The target is the ribonuclease P protein component from Chthonomonadales.

Target sequence: MLPALNRLRKNRDFRTAYAKGRSHVHPLAVLYILKRRQTEDRLGKPVTGIRIGFVVSKKQGKAVVRNRIKRRLREAIRQGKTLGVTSNLDLIFVGRSGLKDASWSEIQTAIDDLLQRGGLKEARGASPDTNSP

Starting nanobody, with residues numbered sequentially along the chain shown: QVQLQESGGGLVQAGGSLRLTCALSERILRFRALGWFRQPPGKEREFVASLDVVDDTTHYTDSVKGRFTISRDNAENTLYLQMNSLKTEDTAVYYCAARPLLPDDDSDEYDYWGQGTQVTVSS

Predicted structure:
């Protein structure tokens, strides 16, 4: 769990994930997932792992409210036991209007559902919804 | 780059209907909001309708409520404006516009605009 590392920051990276990534929709949030082809740091060394971005619109409220929503989303991801840092992934969670009124349990369920459908968390009890390994 | 192209305008009698189409060169899910604006002759461009892509909600200016419907087709990357019960005051150049989905989404400004399509409603 890496709650404070690997933030997605550049607008270009957000636009690329929206344009080329796959998406999963939940009533409370949308998840965009992009597999990065190559990344390098400023010294030309490979960068791997998961970068995570959050988008919470001004319609959710003033800055204090929006920051609280982002903190709840980060905590839900941290507790969601995302798979390790071996993947080159950019994730963007976009909050929907119902998120500000959602309970902690509802947010956790939404994040877990999105991560499972995105292939980033194994389903509890091994689901038969698709071909099982 | 993002391109928007309107079509479906034309001449119609008052009381008639038209459907405007806006073809986008990018996926609709890339955007925060899509909108229709119009510029009546000799007047400034004004808001008509918007669709929040993330929340799937719509908003309309008062003068078109109940007559106009904004909608989208994600698979075709297309935005629509169905205009019913048209009035002569609806005569304008109609523009579609898009607002990007960005992390600092504090602006209501639309960054991408089409070229416009003329709608003329005759009495």
């Amino acid at each position: 769990m890496l709650p404070a590392l690997n933030r997605l920051r550049k607008n270009r990276d957000f636009r690329t994930a929206y344009a080329k990534g796959r998406s999963h929709v939940h009533p409370l949030a949308v998840l965009y997932i992009l597999k990065r082809r190559q990344t390098e740091d400023r010294l030309g060394k490979p960068v791997t792992g998961i970068r995570i971005g959050f988008v919470v619109s001004k319609k959710q409220g003033k800055a204090v409210v929006r920051n609280r929503i982002k903190r709840r989303l980060r905590e839900a991801i941290r507790q969601g036991k995302t798979l390790g840092v071996t993947s080159n992934l950019d994730l963007i969670f976009v909050g929907r209007s119902g998120l500000k009124d959602a309970s902690w349990s509802e947010i956790q369920t939404a994040i877990d559902d999105l991560l499972q459908r995105g292939g980033l968390k194994e389903a509890r009890g091994a689901s038969p919804d698709t071909n099982s390994p | 780059q993002v391109q928007l192209q309107e079509s479906g305008g034309g001449l119609v009698q008052a009381g008639g209907s038209l459907r405007l189409t806006c073809a986008l060169s990018e996926r609709i899910l890339r955007f925060r909001a899509l909108g229709w604006f119009r510029q009546p002759p000799g007047k400034e461009r004004e808001f008509v309708a918007s669709l929040d892509v993330v929340d799937d909600t719509t908003h309309y200016t008062d003068s078109v409520k109940g007559r106009f419907t904004i909608s989208r087709d994600n698979a075709e990357n297309t935005l629509y404006l169905q205009m019913n019960s048209l009035k002569t005051e609806d005569t304008a150049v109609y523009y579609c516009a898009a607002r990007p989905l960005l992390p600092d989404d504090d602006s209501d400004e639309y960054d991408y605009w089409g070229q416009g399509t003329q709608v003329t409603v005759s009495s």

Every structure and every judgement of binding below comes from computation, not from a laboratory measurement.

### Round 1: D106N

Asp106, in CDR3 of the nanobody, becomes asparagine. The change is favored by the calculation, so Asn106 is carried forward into the running best. The aspartate only grazes the target's Lys58 and Arg66, and the asparagine touches Ser57 and Lys58 just as lightly. Giving up a negative charge near basic residues would not normally look helpful, so these contacts don't explain the gain. The one other difference is that the binder's Arg27 now also lies against the target's Ala19.

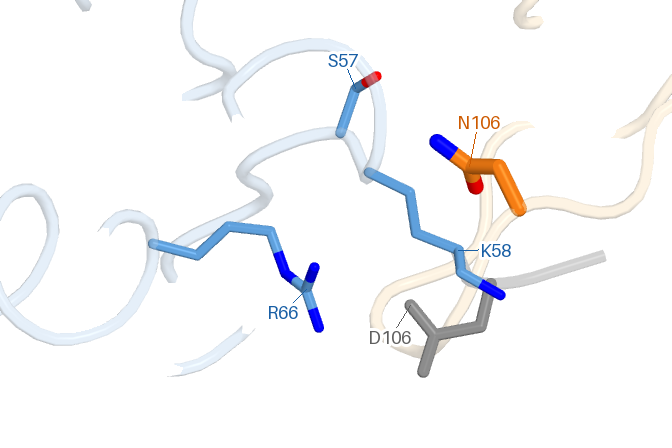
D106N, with the old side chain in gray, the new one in orange and the target's Ser57, Lys58 and Arg66 in blue. In every panel, a dashed line is a polar contact in that particular model; only those that persist from model to model count as bonds in the text.

### Round 2: V53W

Val53, in CDR2, is replaced by tryptophan. The result is far inferior by the score, and valine stays. Val53 has no lasting contact with the target, whereas Trp53 presses against the target's Val30 and Arg96. That new contact comes with a shift of the whole binder. Arg27 loses its hydrogen bond to the backbone of Ala19 and its packing there, while Val54 and Asp56 pick up hydrogen bonds to Ser97. A likely reason for the loss is size: the bulky ring may fit only if the binder moves out of a better position.

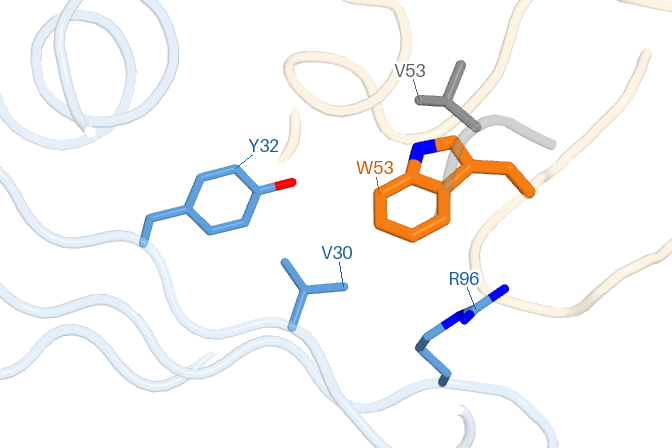
V53W, shown with the target's Val30, Tyr32 and Arg96.

### Round 3: L101A

Leu101, in CDR3, is cut back to alanine. This is predicted to weaken binding greatly, so the running best is unchanged. Leu101 sits at the heart of the interface, with its side chain against the target's Tyr18, Tyr32 and Val94. With alanine the model no longer settles on a placement it can trust, so the new contacts can't be read. The probable cause is the loss of greasy surface, since alanine is too small to cover the same hydrophobic patch.

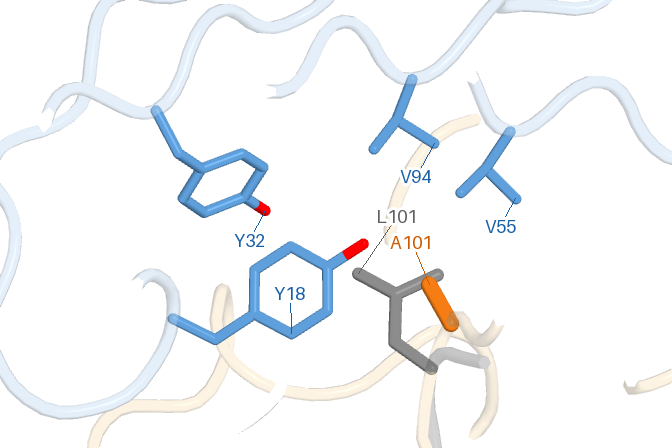
L101A, shown with the target's Tyr18, Tyr32, Val55 and Val94.

### Round 4: L102A + P103L

Two neighbors in CDR3 change together: Leu102 to alanine and Pro103 to leucine. The pair is disfavored by the calculation, and neither change is kept. Leu102 brushes the target's Val55, and Ala102 brushes Tyr18 and Val55. Pro103 packs against Asn11 and Phe14, but Leu103 keeps only Phe14. The lost contact with Asn11 may contribute, though the round can't say which change does the harm.

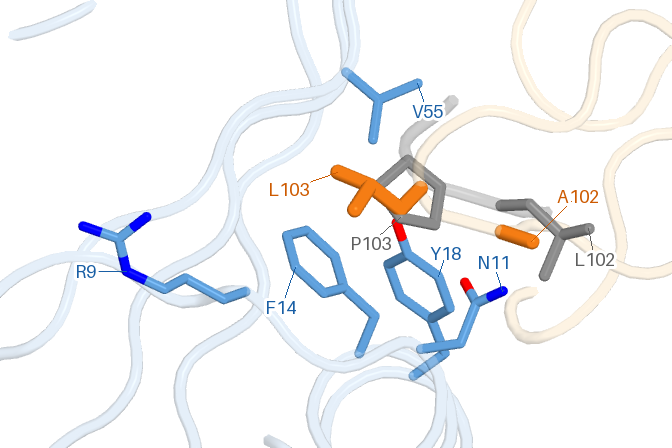
P103L and L102A, shown with the target's Arg9, Asn11, Phe14, Tyr18 and Val55.

### Round 5: R30K + L102I

Arg30, in CDR1, becomes lysine, and Leu102, in CDR3, becomes isoleucine. The modelled interaction gets weaker, and both original residues remain. Arg30 lies against the target's Arg15 and Tyr18, with its positive charge close to that of Arg15. Lys30 keeps Tyr18 but loses its packing on Arg15. Lysine is just as positive, so it would not be expected to ease the repulsion. Ile102 touches Val55 as faintly as leucine does, and the two effects can't be separated here.

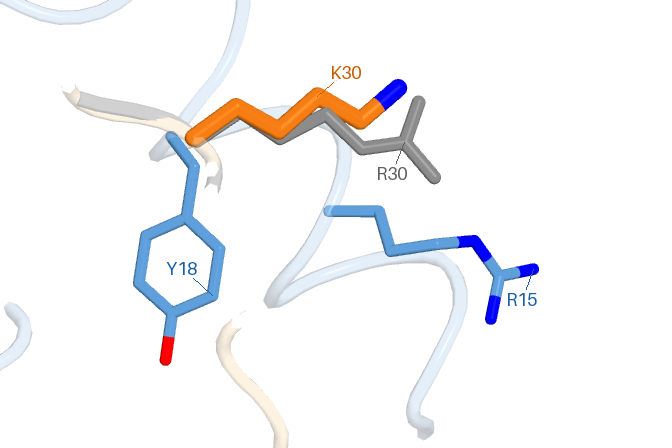
R30K, shown with the target's Arg15 and Tyr18.

### Round 6: R27K + D52E

Arg27, in CDR1, becomes lysine, and Asp52, in CDR2, becomes glutamate. Together they are far inferior by the score, and the running best keeps Arg27 and Asp52. The arginine side chain forms hydrogen bonds to the backbone of the target's Tyr18, Ala19 and Gly21, and also packs on Ala19. Asp52 merely skims Lys59. The new pair has no placement the model trusts. Both changes preserve charge, so charge alone probably isn't enough; arginine's greater capacity for hydrogen bonding may matter, but the blame can't be assigned.

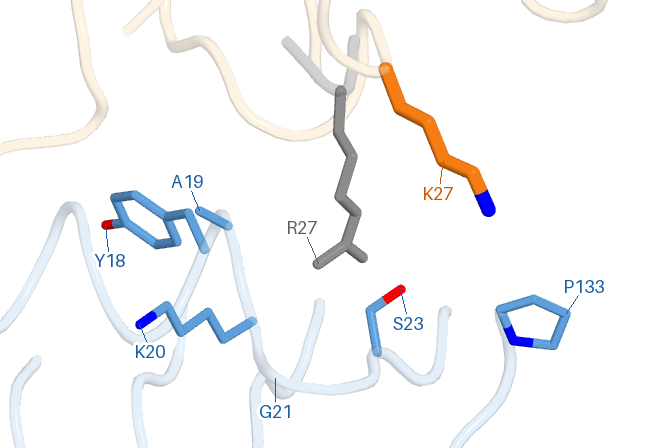
R27K, shown with the target's Tyr18, Ala19, Lys20, Gly21, Ser23 and Pro133.

### Round 7: D105Y

Asp105, in CDR3, becomes tyrosine. The calculation ranks this below the running best, and aspartate is retained. Asp105 makes only slight contact with the target's Lys58, and Tyr105 makes none that lasts. Elsewhere there are apparent gains: the backbone of Leu101 hydrogen-bonds to Tyr18, Leu102 packs on Phe14 and Pro103 on Val55. Losing a negative charge near Lys58 could count against tyrosine, but the contacts as a whole don't account for the result.

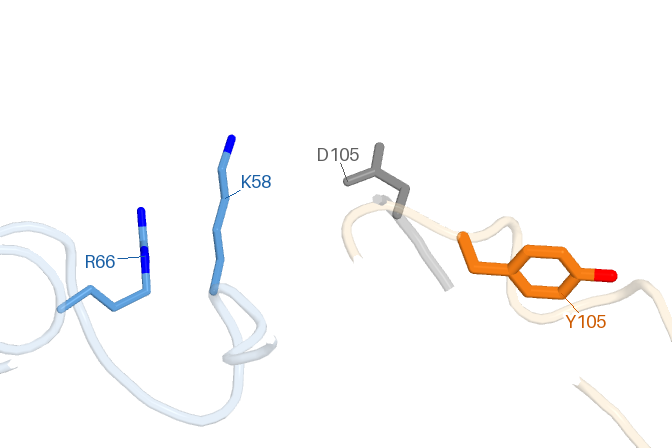
D105Y, shown with the target's Lys58 and Arg66.

### Round 8: L101M

Leu101 is changed again, this time to methionine. The substitution is predicted to weaken binding, and leucine holds its place. Methionine covers the same target residues, Tyr18, Tyr32 and Val94, and the binder's Arg30 even gains packing on Ala19. The listed contacts therefore offer no explanation. Both side chains are hydrophobic and of similar size, so leucine's particular shape may simply fit this patch better.

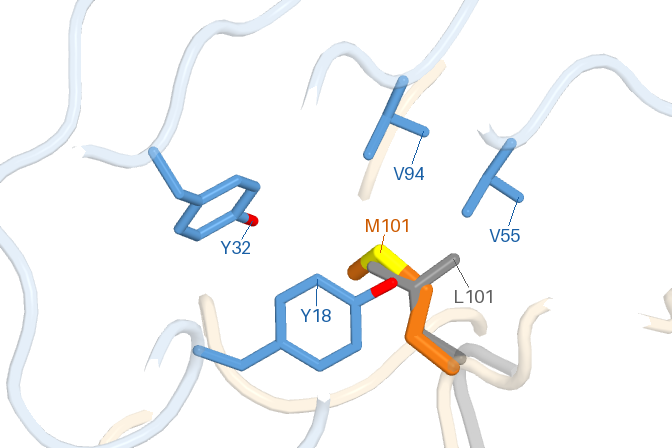
L101M, shown with the target's Tyr18, Tyr32, Val55 and Val94.

### Round 9: D52L

Asp52, in CDR2, becomes leucine on its own. It is strongly disfavored by the calculation, and aspartate stays in the running best. Before the change, Asp52 just reaches the target's Lys59; afterwards the model offers no dependable placement. Leucine can't provide the negative charge that suits a nearby lysine, which is a reasonable explanation. Still, the drop is larger than so light a contact would suggest.

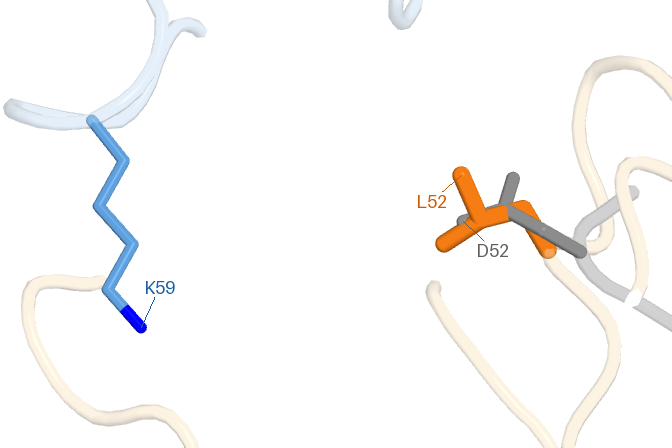
D52L, shown with the target's Lys59.

### Round 10: R30D

Arg30, in CDR1, becomes aspartate, reversing its charge. The modelled interaction gets much weaker, and arginine is kept. On paper the change looks attractive, because an acid near the target's Arg15 should replace repulsion with attraction. Yet no reliable placement emerges, so there is nothing to show that such a pairing forms. One possibility is that the short, polar side chain is a poor substitute for arginine's packing on Tyr18.

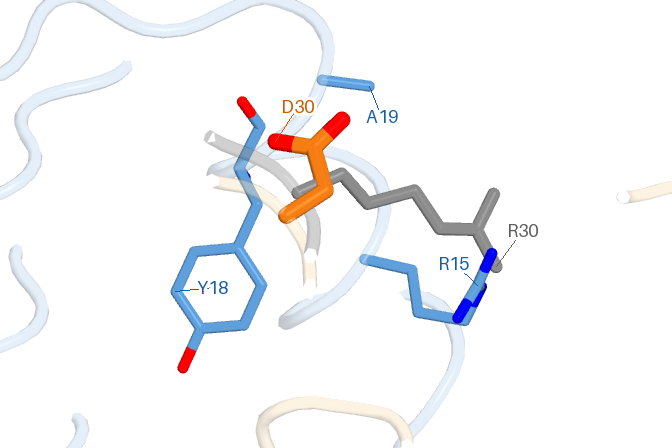
R30D, shown with the target's Arg15, Tyr18 and Ala19.

### Round 11: R27Q + V54Y

Arg27, in CDR1, becomes glutamine, and Val54, in CDR2, becomes tyrosine. The combination falls far behind the running best by the score, and both changes are dropped. Gln27 keeps no lasting contact, so arginine's hydrogen bonds to the backbone of Tyr18, Ala19 and Gly21 vanish. Tyr54 packs on Val94, Gly95 and Arg96, and its backbone bonds to that of Ser97. The binder also shifts: Asp111 gains a salt bridge with Arg15, but Asp55 loses its packing on Arg96 and its side-chain hydrogen bond to the backbone of Ser97. The lost Arg27 contacts are a plausible cause, although V54Y could share it.

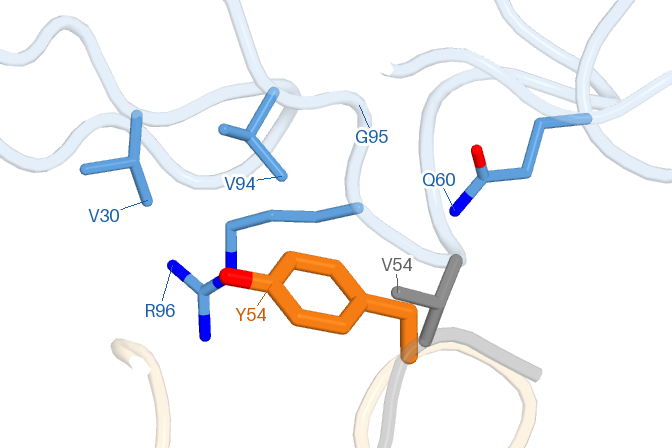
V54Y, with the old binder laid onto the new pose and the target's Val30, Gln60, Val94, Gly95 and Arg96.

### Round 12: D55P

Asp55, in CDR2, becomes proline. The change is far inferior by the score, and the aspartate remains. Asp55 works in several ways: its backbone hydrogen-bonds to the target's Arg96, its side chain bonds to the backbone of Ser97, and it packs on both residues. For proline the model finds no trustworthy placement. Proline's side chain has neither charge nor a hydrogen-bonding group, so it can't replace what aspartate does here.

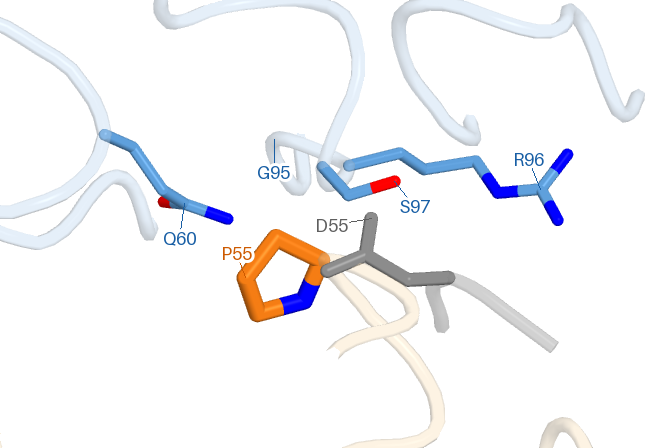
D55P, shown with the target's Gln60, Gly95, Arg96 and Ser97.

### Round 13: L102I

Leu102, in CDR3, becomes isoleucine, now without a partner. It is disfavored by the calculation, and leucine is retained. Either side chain makes only passing contact with the target's Val55, so the contacts don't explain the difference. The round does clarify an earlier one: L102I is unfavorable by itself, so it may account for some or all of the loss seen with R30K + L102I.

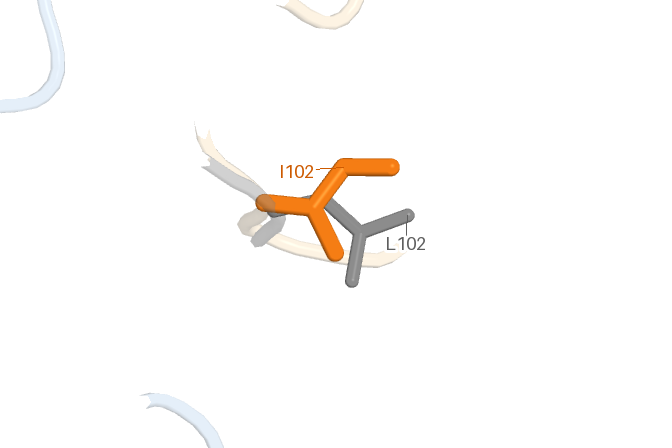
L102I, where no target residue is close enough to be drawn.

### Round 14: R30Y

Arg30, in CDR1, becomes tyrosine. This is predicted to strengthen binding, and Tyr30 joins Asn106 in the running best. Tyrosine packs on the target's Arg15, Tyr18 and Ala19, adding Ala19 to the residues arginine covers, and it places no second positive charge beside Arg15. An uncharged aromatic ring plausibly suits this spot because it packs broadly without repulsion. There are costs: Arg27 loses its contacts with Ala19, and Asp55 its packing on Arg96.

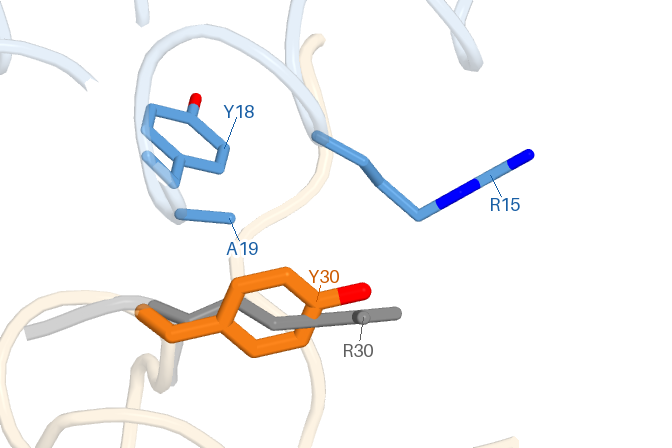
R30Y, shown with the target's Arg15, Tyr18 and Ala19.

### Round 15: D55Q + L102H

Asp55, in CDR2, becomes glutamine, and Leu102, in CDR3, becomes histidine. The pair ranks below the running best, and neither is adopted. Gln55 looks busy: it packs on the target's Arg96 and Ser97 and hydrogen-bonds to both the backbone and the side chain of Ser97. His102 has only faint contact with Tyr18 and Val55. Glutamine lacks aspartate's negative charge, which may matter beside Arg96, but the histidine could equally be responsible.

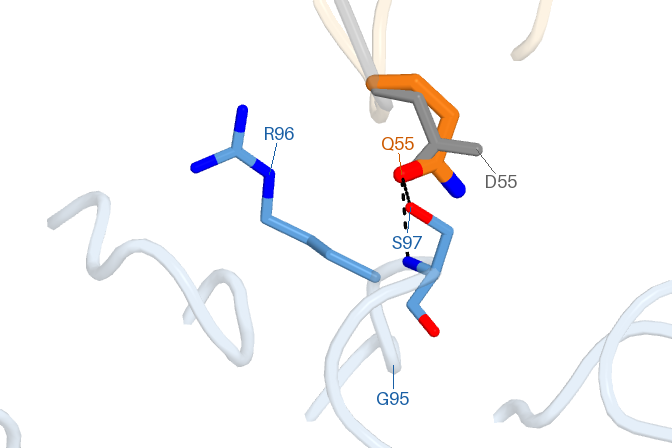
D55Q, shown with the target's Gly95, Arg96 and Ser97.

### Round 16: L29K + P100E

Leu29, in CDR1, becomes lysine, and Pro100, in CDR3, becomes glutamate. The modelled interaction gets stronger, and both changes enter the running best alongside Asn106 and Tyr30. Lys29 keeps leucine's packing on the target's Tyr32 and the backbone hydrogen bond to it, and adds a hydrogen bond to Ser23. Pro100 has no lasting contact, while Glu100 forms a salt bridge with Arg15. Arg27 also regains its bond to the backbone of Ala19, though Pro103 loses Asn11. New polar and charged partners probably help, but the credit can't be divided.

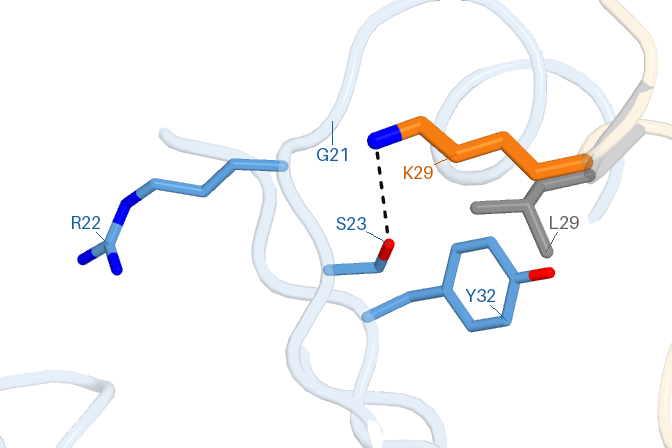
L29K, shown with the target's Gly21, Arg22, Ser23 and Tyr32.

### Round 17: D55R

Asp55, in CDR2, becomes arginine. The calculation disfavors it heavily, and Asp55 stays. The aspartate again bonds to Arg96 through its backbone and to the backbone of Ser97 through its side chain, packing on both. Arginine leaves the model without a credible placement. Putting a positive charge next to the target's Arg96, where a negative one had been, is the likely problem.

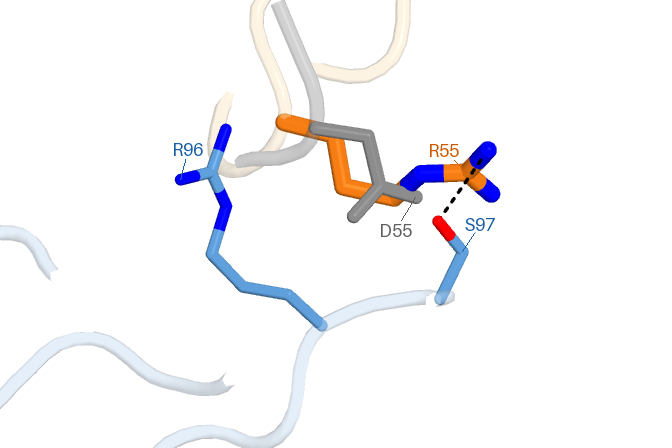
D55R, shown with the target's Arg96 and Ser97.

### The final design and what this target wants

The overall best design carries D106N, R30Y, L29K and P100E, and is predicted to bind far more strongly than the start.

Final sequence: QVQLQESGGGLVQAGGSLRLTCALSERIKYFRALGWFRQPPGKEREFVASLDVVDDTTHYTDSVKGRFTISRDNAENTLYLQMNSLKTEDTAVYYCAARELLPDDNSDEYDYWGQGTQVTVSS

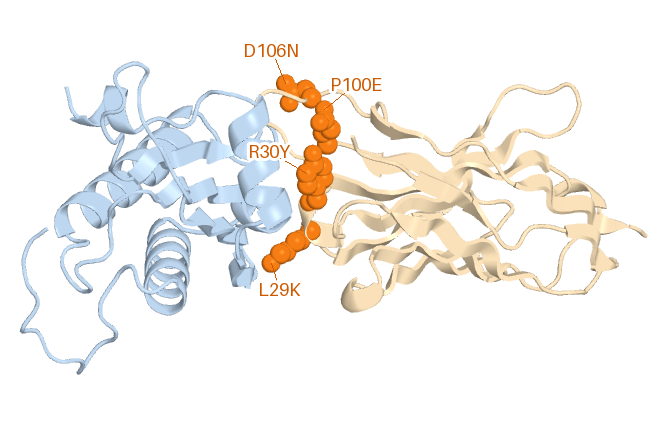
The whole final complex, with the target in pale blue, the binder in pale orange and the side chains that differ from the start as orange spheres.

The predictions favor a binder that meets this target's greasy patch with a well-fitted hydrophobic side chain and its basic residues with acids or uncharged rings. Leucine at 101 carries the center, against Tyr18, Tyr32 and Val94; both alanine and methionine do worse. Arginine at 27 reaches the backbone of Tyr18, Ala19 and Gly21. Lysine and glutamine were each tried there only alongside another change, so the case for arginine is strong but not isolated.

Aspartate suits position 55, beside Arg96 and Ser97. Proline and arginine there are heavily disfavored, and glutamine failed only in company. Aspartate is also favored at 52, near Lys59, where leucine alone costs a great deal.

Near Arg15, tyrosine at 30 is favored over arginine. Aspartate at 30 fares badly, so an opposite charge is not enough at every position. Glutamate at 100 does pair with Arg15, and lysine at 29 reaches Ser23, but those two arrived together and share the credit.

Position 102 favors leucine over isoleucine, for reasons the contacts don't reveal. The things to avoid are a bulky tryptophan at 53, which shifts the binder, extra positive charge beside Arg96, and any trimming of Leu101. A new contact is not a gain in itself: several disfavored changes added some.